# Substitutions in a nanobody modelled against Drosophila IntS15

The target was Integrator complex subunit 15 (IntS15) from Drosophila melanogaster, with this sequence: MSMSIDSNKLLLRKGDMKLDNYPTCAVEALTRLETLIASRNKQNMVMQIISEFIFLERTPKDGDVRKSQALPISQMNLFQEFQLIIALIEYFSRPGRDATRNAIFLSLFGSHLTPQRSKLLSRLISTAVSGSVAPLLSSAGTWMQQVGCKTPLSLEVAQNIVSDFISYSRKTPEQLKQLPMVGPHFAANFMVAVADLYLNEQRSPTLNPPPDALLDTITEWMMENPTLCQASQQPLVLPAGAIAMPFTTPLAGLLRWVVLAPLVSNRSAYSNLHLSLLRALQQLVSSGESTALPSQDLMQIVKSLQSYCARLAESKTDPQADAAYQKCMERFAQAVQIALSSNCITNQIQLLCLLESLPPHKLMKIVIEAHKK

The starting binder was a 119-residue nanobody: EVQLVESGGGLVQAGGSLRLFCAASGFTFSDYDMAWLRQAPGKRREWVALISEGGSTYYAASVKDRFTISRDNAKNTVSLQMNSLKPEDTAIYFCAKDYRDYFRKLDYWGQGTQVTVSS

Folding the sequences together gives this model.
Amino acid sequence: MSMSIDSNKLLLRKGDMKLDNYPTCAVEALTRLETLIASRNKQNMVMQIISEFIFLERTPKDGDVRKSQALPISQMNLFQEFQLIIALIEYFSRPGRDATRNAIFLSLFGSHLTPQRSKLLSRLISTAVSGSVAPLLSSAGTWMQQVGCKTPLSLEVAQNIVSDFISYSRKTPEQLKQLPMVGPHFAANFMVAVADLYLNEQRSPTLNPPPDALLDTITEWMMENPTLCQASQQPLVLPAGAIAMPFTTPLAGLLRWVVLAPLVSNRSAYSNLHLSLLRALQQLVSSGESTALPSQDLMQIVKSLQSYCARLAESKTDPQADAAYQKCMERFAQAVQIALSSNCITNQIQLLCLLESLPPHKLMKIVIEAHKK
Amino acid sequence: EVQLVESGGGLVQAGGSLRLFCAASGFTFSDYDMAWLRQAPGKRREWVALISEGGSTYYAASVKDRFTISRDNAKNTVSLQMNSLKPEDTAIYFCAKDYRDYFRKLDYWGQGTQVTVSS
């Protein structure tokens, strides 16, 4: 009886929602979704309401494409996009239950978005950073962990923040500098994503360093917030039926920055970041709780160093005499020593074999010998 | 680095007209939506007009039919023609690179350009 009554009420109200009452129809839709999202058998209706009344989408015409492969077509104009962002900021700023808020956010911005929804998501998150909207940033952190911090969508969000607050900003805003205080879970997940964008040969054939202001900002975050990397490993309040994704931390990606940076940069910020990363690794050892440095990520650093050494051989330069290589290896050895002594690395025998394949470095040789059996 | 420099403000009598200009540099101007915002003393910043990268225009209800936003991609400029000015239009006007700048705090913005409408 109760579920039939709820279904009939929604069906009648869906017929009454009007597109020319924007953003009112989106606000009404969000309110109605709160009662529907708890019911797993109404997911198709939830998605239809979101598409039709929140994002103002229509289905592609049936004769032209297969329906299951076609993306909805956005009919929003620029002003309606602005109105939706305001309405979503207000909605997600409400005090309330985190599970419902997270469920709505994941229904709006799941892992398979239209280009229009991806654009809106990036703009919404940037707006929340600008406004220091902690409840929305909490949901964004949950969202980023759930869809994966290194997926194209998460990388797009991270790129948009860099564009908005670093590349195309008049100056680095205080709201970005305060992000670890306002939204620590989101800040940690943002660092996972943005670390993947720079000094990463899997993303670019050249080692492109991060912008100076971004490096300075992240270095300051790490220096001032010693437990920030642990924020990505906090338990999440997930909607019912959601499968928790594996925890990640920004440590591996940021370690790649500081280890490879001497190949492309003399910035002293990398020394400060490196010291902060070593402290963060030591703190995770003391807590006893986490796999902070997957061996696969460390092996990627080795491969980048191997590639650099091959180029030195082509120019007939001895790696042992190369100051940049020696600095890379010094930083790498210091981090590997902490990670090995803390059991933070899986499959360490394979890693040690790869490290031995690199041109010798004094401290790394000591670290390898100490852990060989 | 992004720079947006507003000009063309001044003192004008009610019913008069003014034209504001914004010179933009440091980004690919033609790729971005542009906007005018304003802030009167003691009041929140409000959006005034938006122009998309494709040239579509949108206006706040309070200025619709009186103000016209336009852009010149060859000169990297945005303009705001303000007709039939009212005393309530008195504010500092700011050019913005995107409508989401609406939420940014005042320390983010440049000087703007002052418009004062006397009765």
């Amino acid at each position: 009886m109760s579920m039939s009554i709820d279904s009939n009420k929604l069906l009648l109200r869906k017929g009454d929602m009007k597109l020319d009452n924007y953003p009112t129809c989106a606000v009404e839709a969000l309110t109605r979704l709160e009662t529907l999202i708890a019911s797993r058998n109404k997911q198709n209706m939830v998605m239809q309401i979101i598409s039709e009344f929140i994002f103002l989408e229509r289905t592609p015409k049936d004769g032209d494409v297969r329906k299951s492969q076609a993306l909805p077509i956005s009919q929003m104009n620029l002003f309606q996009e602005f109105q939706l962002i305001i309405a979503l900021i207000e909605y997600f700023s409400r005090p309330g239950r985190d599970a419902t808020r997270n469920a709505i956010f994941l229904s709006l911005f799941g892992s398979h978005l239209t280009p229009q929804r991806s654009k809106l998501l990036s703009r919404l998150i940037s707006t929340a950073v600008s406004g220091s909207v902690a409840p929305l940033l909490s949901s964004a952190g949950t969202w980023m962990q759930q869809v994966g911090c290194k997926t194209p969508l998460s990388l797009e969000v991270a790129q948009n923040i860099v564009s908005d607050f670093i590349s195309y900003s008049r100056k680095t805003p205080e709201q970005l500098k305060q992000l670890p205080m306002v939204g620590p879970h989101f800040a940690a997940n943002f660092m996972v994503a943005v670390a993947d964008l720079y000094l990463n040969e899997q993303r670019s054939p050249t080692l492109n360093p991060p912008p100076d202001a971004l490096l300075d900002t992240i270095t300051e975050w790490m220096m001032e917030n010693p437990t920030l990397c642990q924020a990505s490993q906090q338990p999440l309040v997930l909607p019912a039926g959601a499968i928790a994704m594996p925890f990640t931390t920004p440590l591996a990606g940021l370690l790649r920055w500081v280890v490879l940076a001497p190949l492309v940069s003399n910035r002293s910020a990398y020394s400060n970041l490196h010291l902060s990363l070593l402290r963060a690794l030591q703190q995770l050892v003391s807590s006893g709780e986490s796999t902070a440095l997957p061996s696969q990520d460390l092996m990627q650093i080795v491969k980048s160093l191997q590639s650099y050494c091959a180029r030195l051989a082509e120019s007939k330069t001895d790696p042992q005499a190369d100051a940049a290589y020696q600095k890379c290896m010094e930083r790498f050895a210091q981090a590997v020593q902490i990670a090995l002594s803390s059991n933070c690395i899986t499959n360490q025998i394979q890693l040690l074999c790869l490290l031995e394949s690199l041109p010798p470095h004094k401290l790394m040789k000591i670290v390898i010998e100490a852990h060989k059996k | 680095e992004v720079q947006l420099v507003e000009s063309g403000g001044g003192l004008v009598q009610a019913g008069g007209s003014l034209r504001l200009f914004c010179a933009a540099s440091g980004f690919t101007f033609s790729d971005y939506d542009m906007a005018w915002l304003r802030q009167a003393p003691g009041k929140r910043r409000e959006w005034v007009a938006l122009i998309s990268e494709g040239g579509s225009t949108y206006y706040a209800a309070s200025v619709k039919d009186r103000f016209t936003i336009s852009r010149d991609n060859a000169k990297n400029t945005v303009s705001l023609q303000m007709n039939s000015l009212k005393p309530e239009d008195t504010a500092i006007y700011f050019c913005a690179k995107d409508y989401r700048d609406y939420f940014r705090k005042l320390d983010y913005w440049g000087q703007g350009t002052q418009v004062t409408v006397s009765s």

The target site was mostly helical. It included a largely hydrophobic patch (Leu78, Phe79, Phe82, Ile85 and Ile86), the charged residues Glu81, Arg123 and Asp164, and a stretch of helix and loop from Ser167 to Gln175. All structures and binding outcomes here were computational estimates, and none was measured. Numbering ran sequentially along each chain, without an antibody scheme.

Each variant was built on the current lead, the best design up to that point. The first lead was the starting nanobody, which could not be placed reliably on the target.

1. The substitution p.Tyr99Phe, in the binder's third complementarity-determining region (CDR3), scored just as poorly as the starting design. It removed a hydroxyl and kept the aromatic ring. Neither version had a dependable binding position, so the comparison said little about the hydroxyl's value, and Tyr99 stayed.

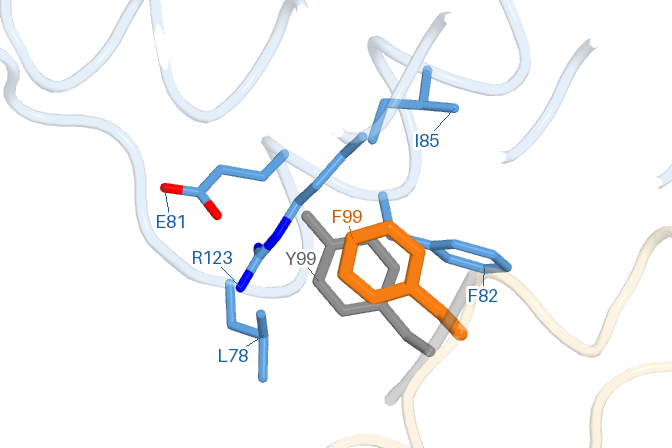
Binder p.Tyr99Phe with target Leu78, Glu81, Phe82, Ile85 and Arg123, showing the old side chain in gray, the new one in orange and target residues in blue. Throughout, dashed lines are the polar contacts of just the one model drawn; the text follows the consensus of the predictions, so the two can differ.

2. With p.Tyr108Gln, at the end of CDR3, computed binding remained equally poor. Exchanging the ring for a polar amide left the nanobody's placement uncertain, and the substitution was dropped.

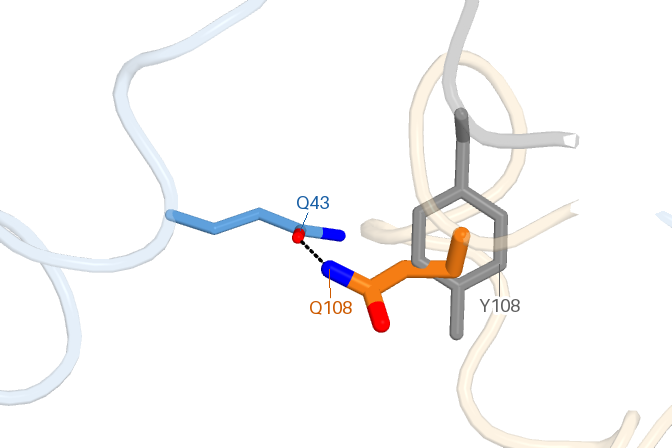
Binder p.Tyr108Gln with target Gln43, the old binder superimposed on the new pose.

3. Two CDR3 substitutions, p.Arg100Met and p.Tyr108Ser, together made the modelled interaction far stronger. The nanobody now took up a defined position, with its Met100 against target Arg123 and its Ser108 making no consistent contact. Replacing a positive side chain with a neutral, flexible one may have relieved repulsion from Arg123, although removing the bulky Tyr108 could also have mattered. Both were carried forward in the new lead.

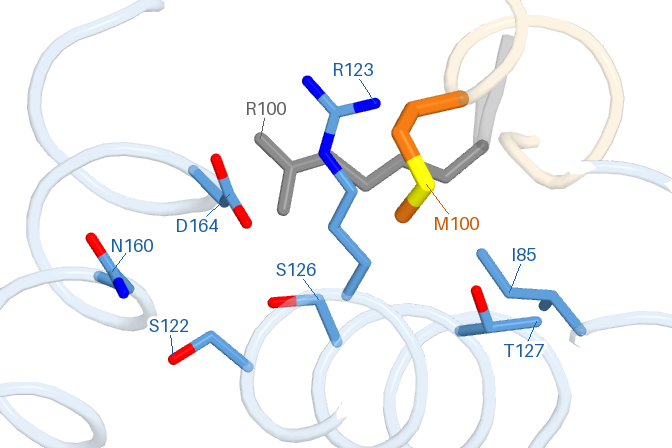
Binder p.Arg100Met among target residues including Ile85, Arg123, Ser126, Thr127 and Asp164.

4. Combining p.Asp31Ser and p.Asp33Ala in CDR1 with p.Ala61Lys in the framework left computed binding about the same. Binder position 33 touched target Leu78 as either aspartate or alanine, while positions 31 and 61 had no lasting contact before or after. Elsewhere, binder Val2 gained hydrogen bonds to target Ser169 and binder Glu6 formed a salt bridge with target Arg170, but binder Leu50 lost contact with target Phe79. These shifts brought no net benefit, and the current lead stood.

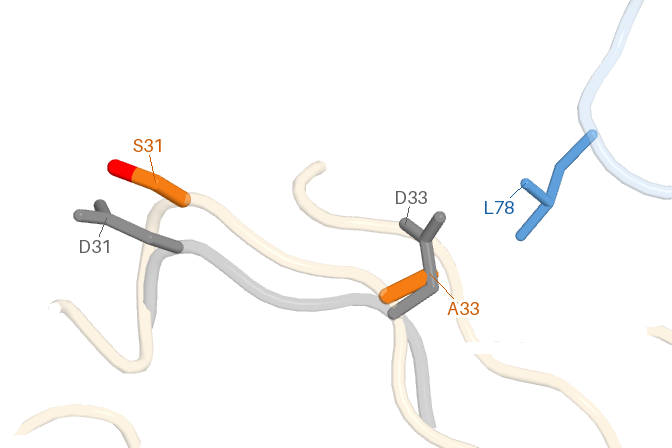
Binder p.Asp33Ala and p.Asp31Ser with target Leu78.

5. The CDR1 substitution p.Tyr32Asn scored about level with the current lead. Neither the ring nor the smaller amide engaged the target consistently. Binder Glu1 picked up a contact with target Arg170, to no evident advantage, and the variant was set aside.

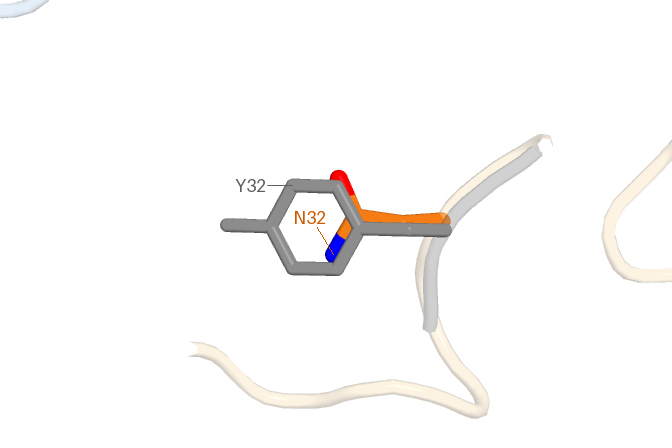
Binder p.Tyr32Asn, with no target residue near enough to draw.

6. With p.Tyr99Lys in CDR3, computed binding went down sharply. In the current lead, binder Tyr99 nestled against target Leu78, Glu81, Phe82, Ile85 and Arg123, and hydrogen-bonded to Glu81 and Arg123. With lysine, the nanobody no longer had a reliable placement. Tyrosine probably suited this mixed surface by offering both a broad ring and a polar tip, whereas lysine lacked the ring and would have brought positive charge near Arg123. Tyr99 was retained.

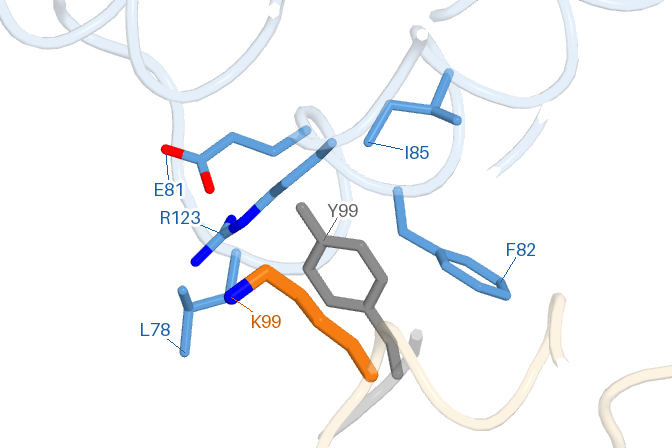
Binder p.Tyr99Lys with target Leu78, Glu81, Phe82, Ile85 and Arg123.

7. The pair p.Asp31Ser and p.Ala61Lys was neither superior nor inferior by the score. Neither position held a target contact in either form. Binder Glu1 and Leu106 gained contacts with target Arg170 and Pro173, respectively, while binder Leu50 lost its contact with target Leu78. The current lead was kept.

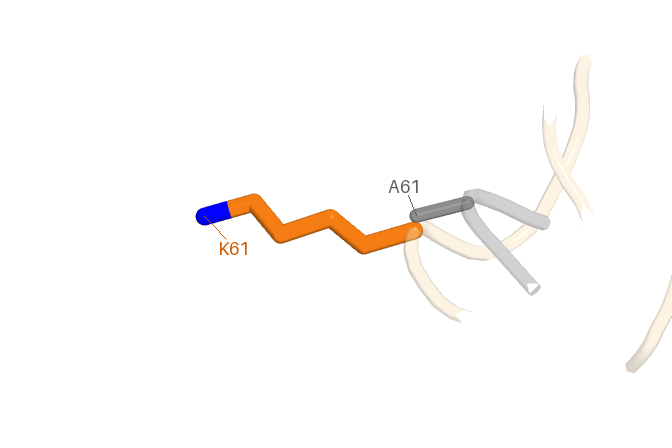
Binder p.Ala61Lys, with no target residue within drawing distance.

8. Pairing p.Asp31Ser with p.Ser56His in CDR2 left the modelled interaction essentially unchanged. Neither substituted position met the target consistently, before or after. New contacts appeared from binder Glu1, Ser52 and Asp101 to target Arg170, Leu78 and Tyr168, respectively. Extra contacts alone thus did not signal a better design, and the variant was not adopted.

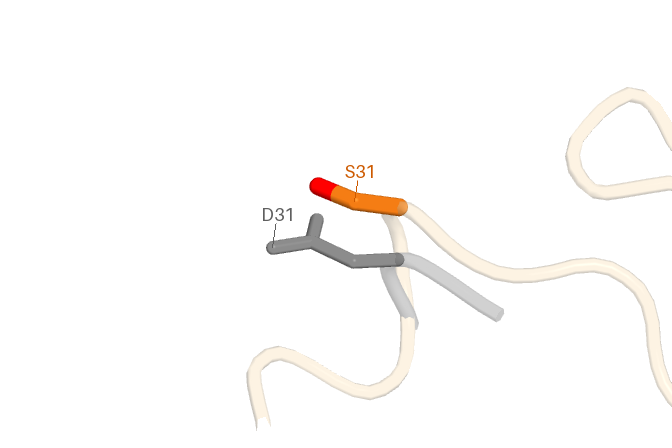
Binder p.Asp31Ser, with no target residue close enough to show.

9. A variant carrying both p.Tyr32Asn and p.Asp33Ala scored above the current lead and replaced it. Binder Ala33 lay against target Leu78, as Asp33 had, and position 32 still lacked a stable contact. A methyl group plausibly suited leucine better than a carboxylate did, yet Ala33 had brought no gain within variant 4, nor had Asn32 alone in variant 5. The benefit seemed to depend on the combination, for reasons the contacts did not reveal.

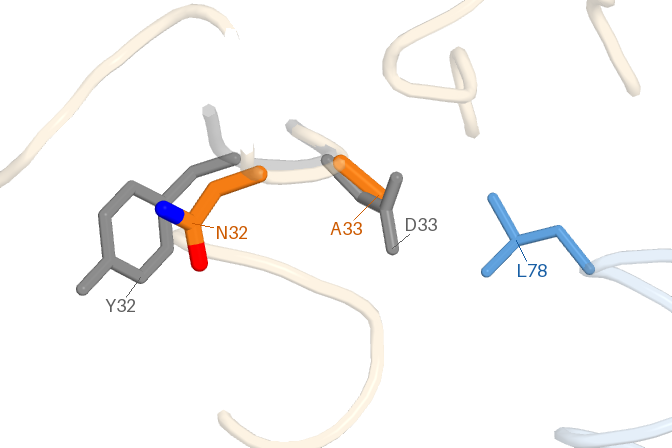
Binder p.Asp33Ala and p.Tyr32Asn with target Leu78.

10. The reversion p.Asn32Tyr, together with p.Ala61Lys and the CDR3 substitution p.Lys105Leu, made the modelled interaction far weaker. Binder Lys105 had rested against target Gln175, but leucine found no steady partner, and positions 32 and 61 still had none. Target Tyr168 also lost its packing with binder Val2 and Arg104 and its hydrogen bond with binder Asp101. That loosening may have contributed to the decline, though it could not be assigned to one substitution. All three were discarded.

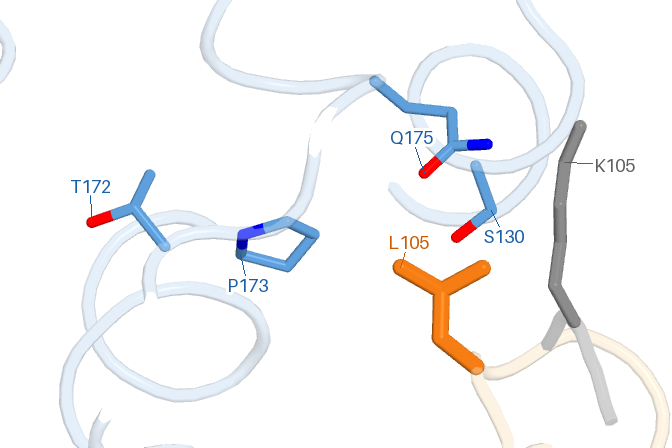
Binder p.Lys105Leu with target Ser130, Thr172, Pro173 and Gln175.

11. The combination of p.Asn32Tyr, p.Ala61Lys and p.Lys105Trp scored slightly below the current lead and was not kept. Binder Trp105 gave up the contact with target Gln175, and positions 32 and 61 remained unengaged. Only position 105 differed from variant 10, so tryptophan was better tolerated than leucine in this background, possibly because the contacts with target Tyr168 survived. The small deficit could have come from undoing the Asn32 and Ala33 combination.

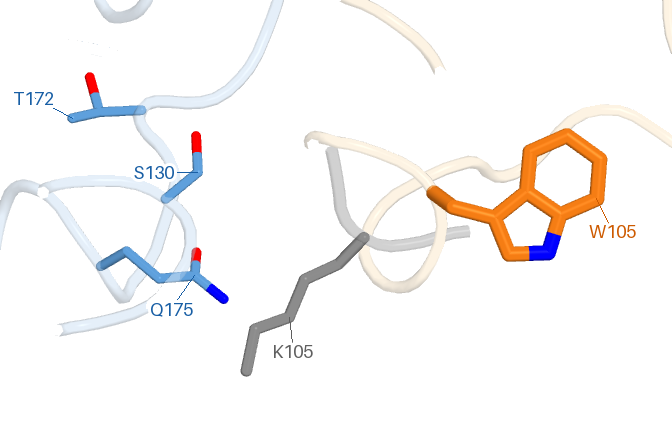
Binder p.Lys105Trp with target Ser130, Thr172 and Gln175.

12. With p.Asn32Tyr, p.Ala61Lys and p.Lys105Phe, the design was far inferior by the score, and the current lead held. Binder Phe105 kept the contact with target Gln175 and added one with Ser130, while positions 32 and 61 again made none that lasted. Binder Tyr99, however, lost contact with target Ile85, which suggested a disturbance at the center of the interface. Bulk alone could not explain the result, since the larger tryptophan had fared better.

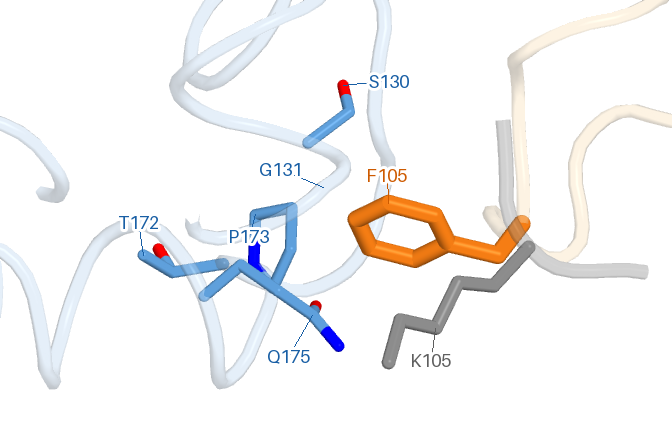
Binder p.Lys105Phe with target Ser130, Gly131, Thr172, Pro173 and Gln175.

13. Introducing p.Asp31Ser, p.Ser56Tyr and p.Ala61Lys made no appreciable difference to computed binding. None of these binder positions touched the target consistently with either side chain, which probably explained why changes in charge and size were tolerated. None was carried forward.

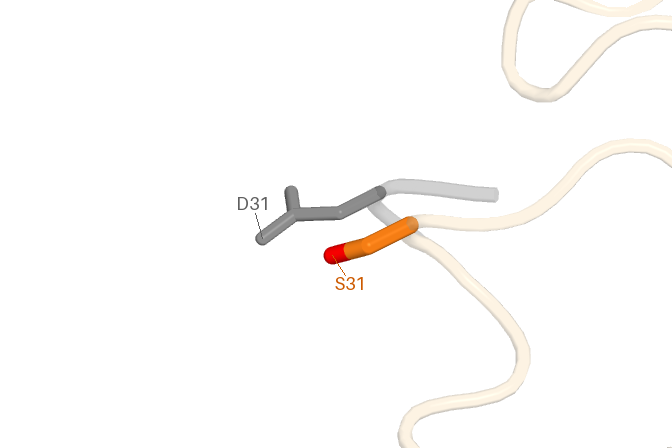
Binder p.Asp31Ser, with no target residue near enough to appear.

14. With p.Lys105Ser alone, computed binding went up slightly, giving a new lead. Binder Ser105 only grazed target Gln175, where lysine had packed, while binder Val2 gained a backbone-to-backbone hydrogen bond with target Tyr168. A small, polar side chain may have let the nanobody settle more favorably against this part of the target.

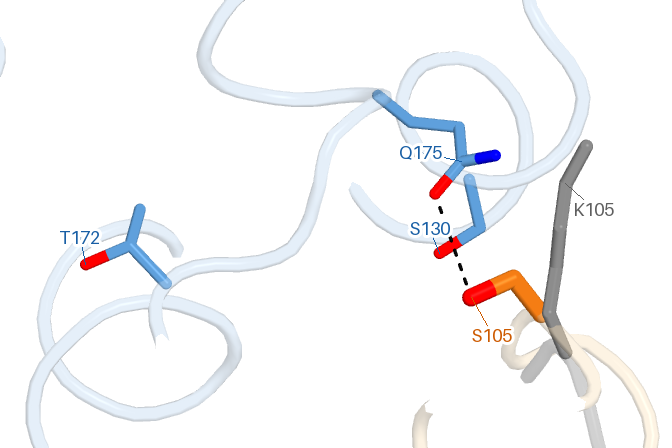
Binder p.Lys105Ser with target Ser130, Thr172 and Gln175.

Variant 14 was the best design overall, scoring far above the start with a confidently predicted interface. It carried p.Tyr32Asn, p.Asp33Ala, p.Arg100Met, p.Lys105Ser and p.Tyr108Ser.

Its sequence was: EVQLVESGGGLVQAGGSLRLFCAASGFTFSDNAMAWLRQAPGKRREWVALISEGGSTYYAASVKDRFTISRDNAKNTVSLQMNSLKPEDTAIYFCAKDYMDYFRSLDSWGQGTQVTVSS

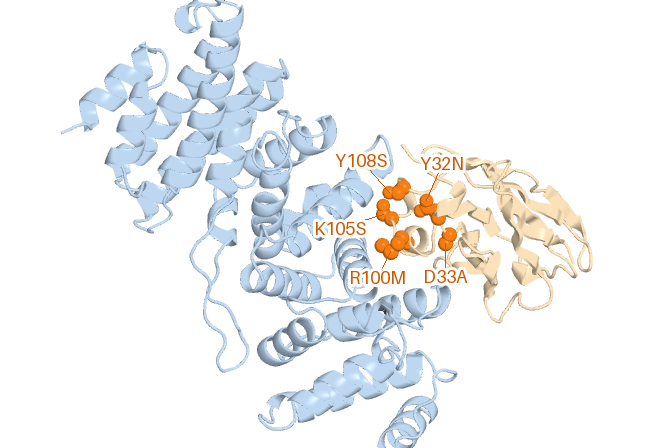
The final complex, with the target in pale blue, the binder in pale orange and side chains that differ from the start as orange spheres.

The predictions favored an interface carried mainly by CDR3. Binder Tyr99 supplied a ring for the hydrophobic patch and hydrogen bonds to target Glu81 and Arg123. Binder Tyr102 and Phe103 covered target Phe82, with Phe103 also reaching Ile85, Ile86 and Thr127. Target Arg123 met acidic Asp98 and neutral Met100 from the binder, and target Asp164 formed a salt bridge with binder Arg104. Around this core, binder Trp47, Leu50 and Tyr58 gathered on target Phe79, while binder Val2, Asp101 and Arg104 held target Tyr168. Most of these positions were never varied, so their preferences were inferred from contacts alone.

For predicted binding, the favored choices were tyrosine at binder position 99, methionine at 100 together with serine at 108, asparagine at 32 together with alanine at 33, and, by a slight margin, serine at 105. The substitutions tried at 31, 56 and 61 offered no evident gain. The predictions argued against lysine at 99, against leucine or phenylalanine at 105 in the background tested, and more tentatively against changes that loosened the contacts with target Ile85 or Tyr168.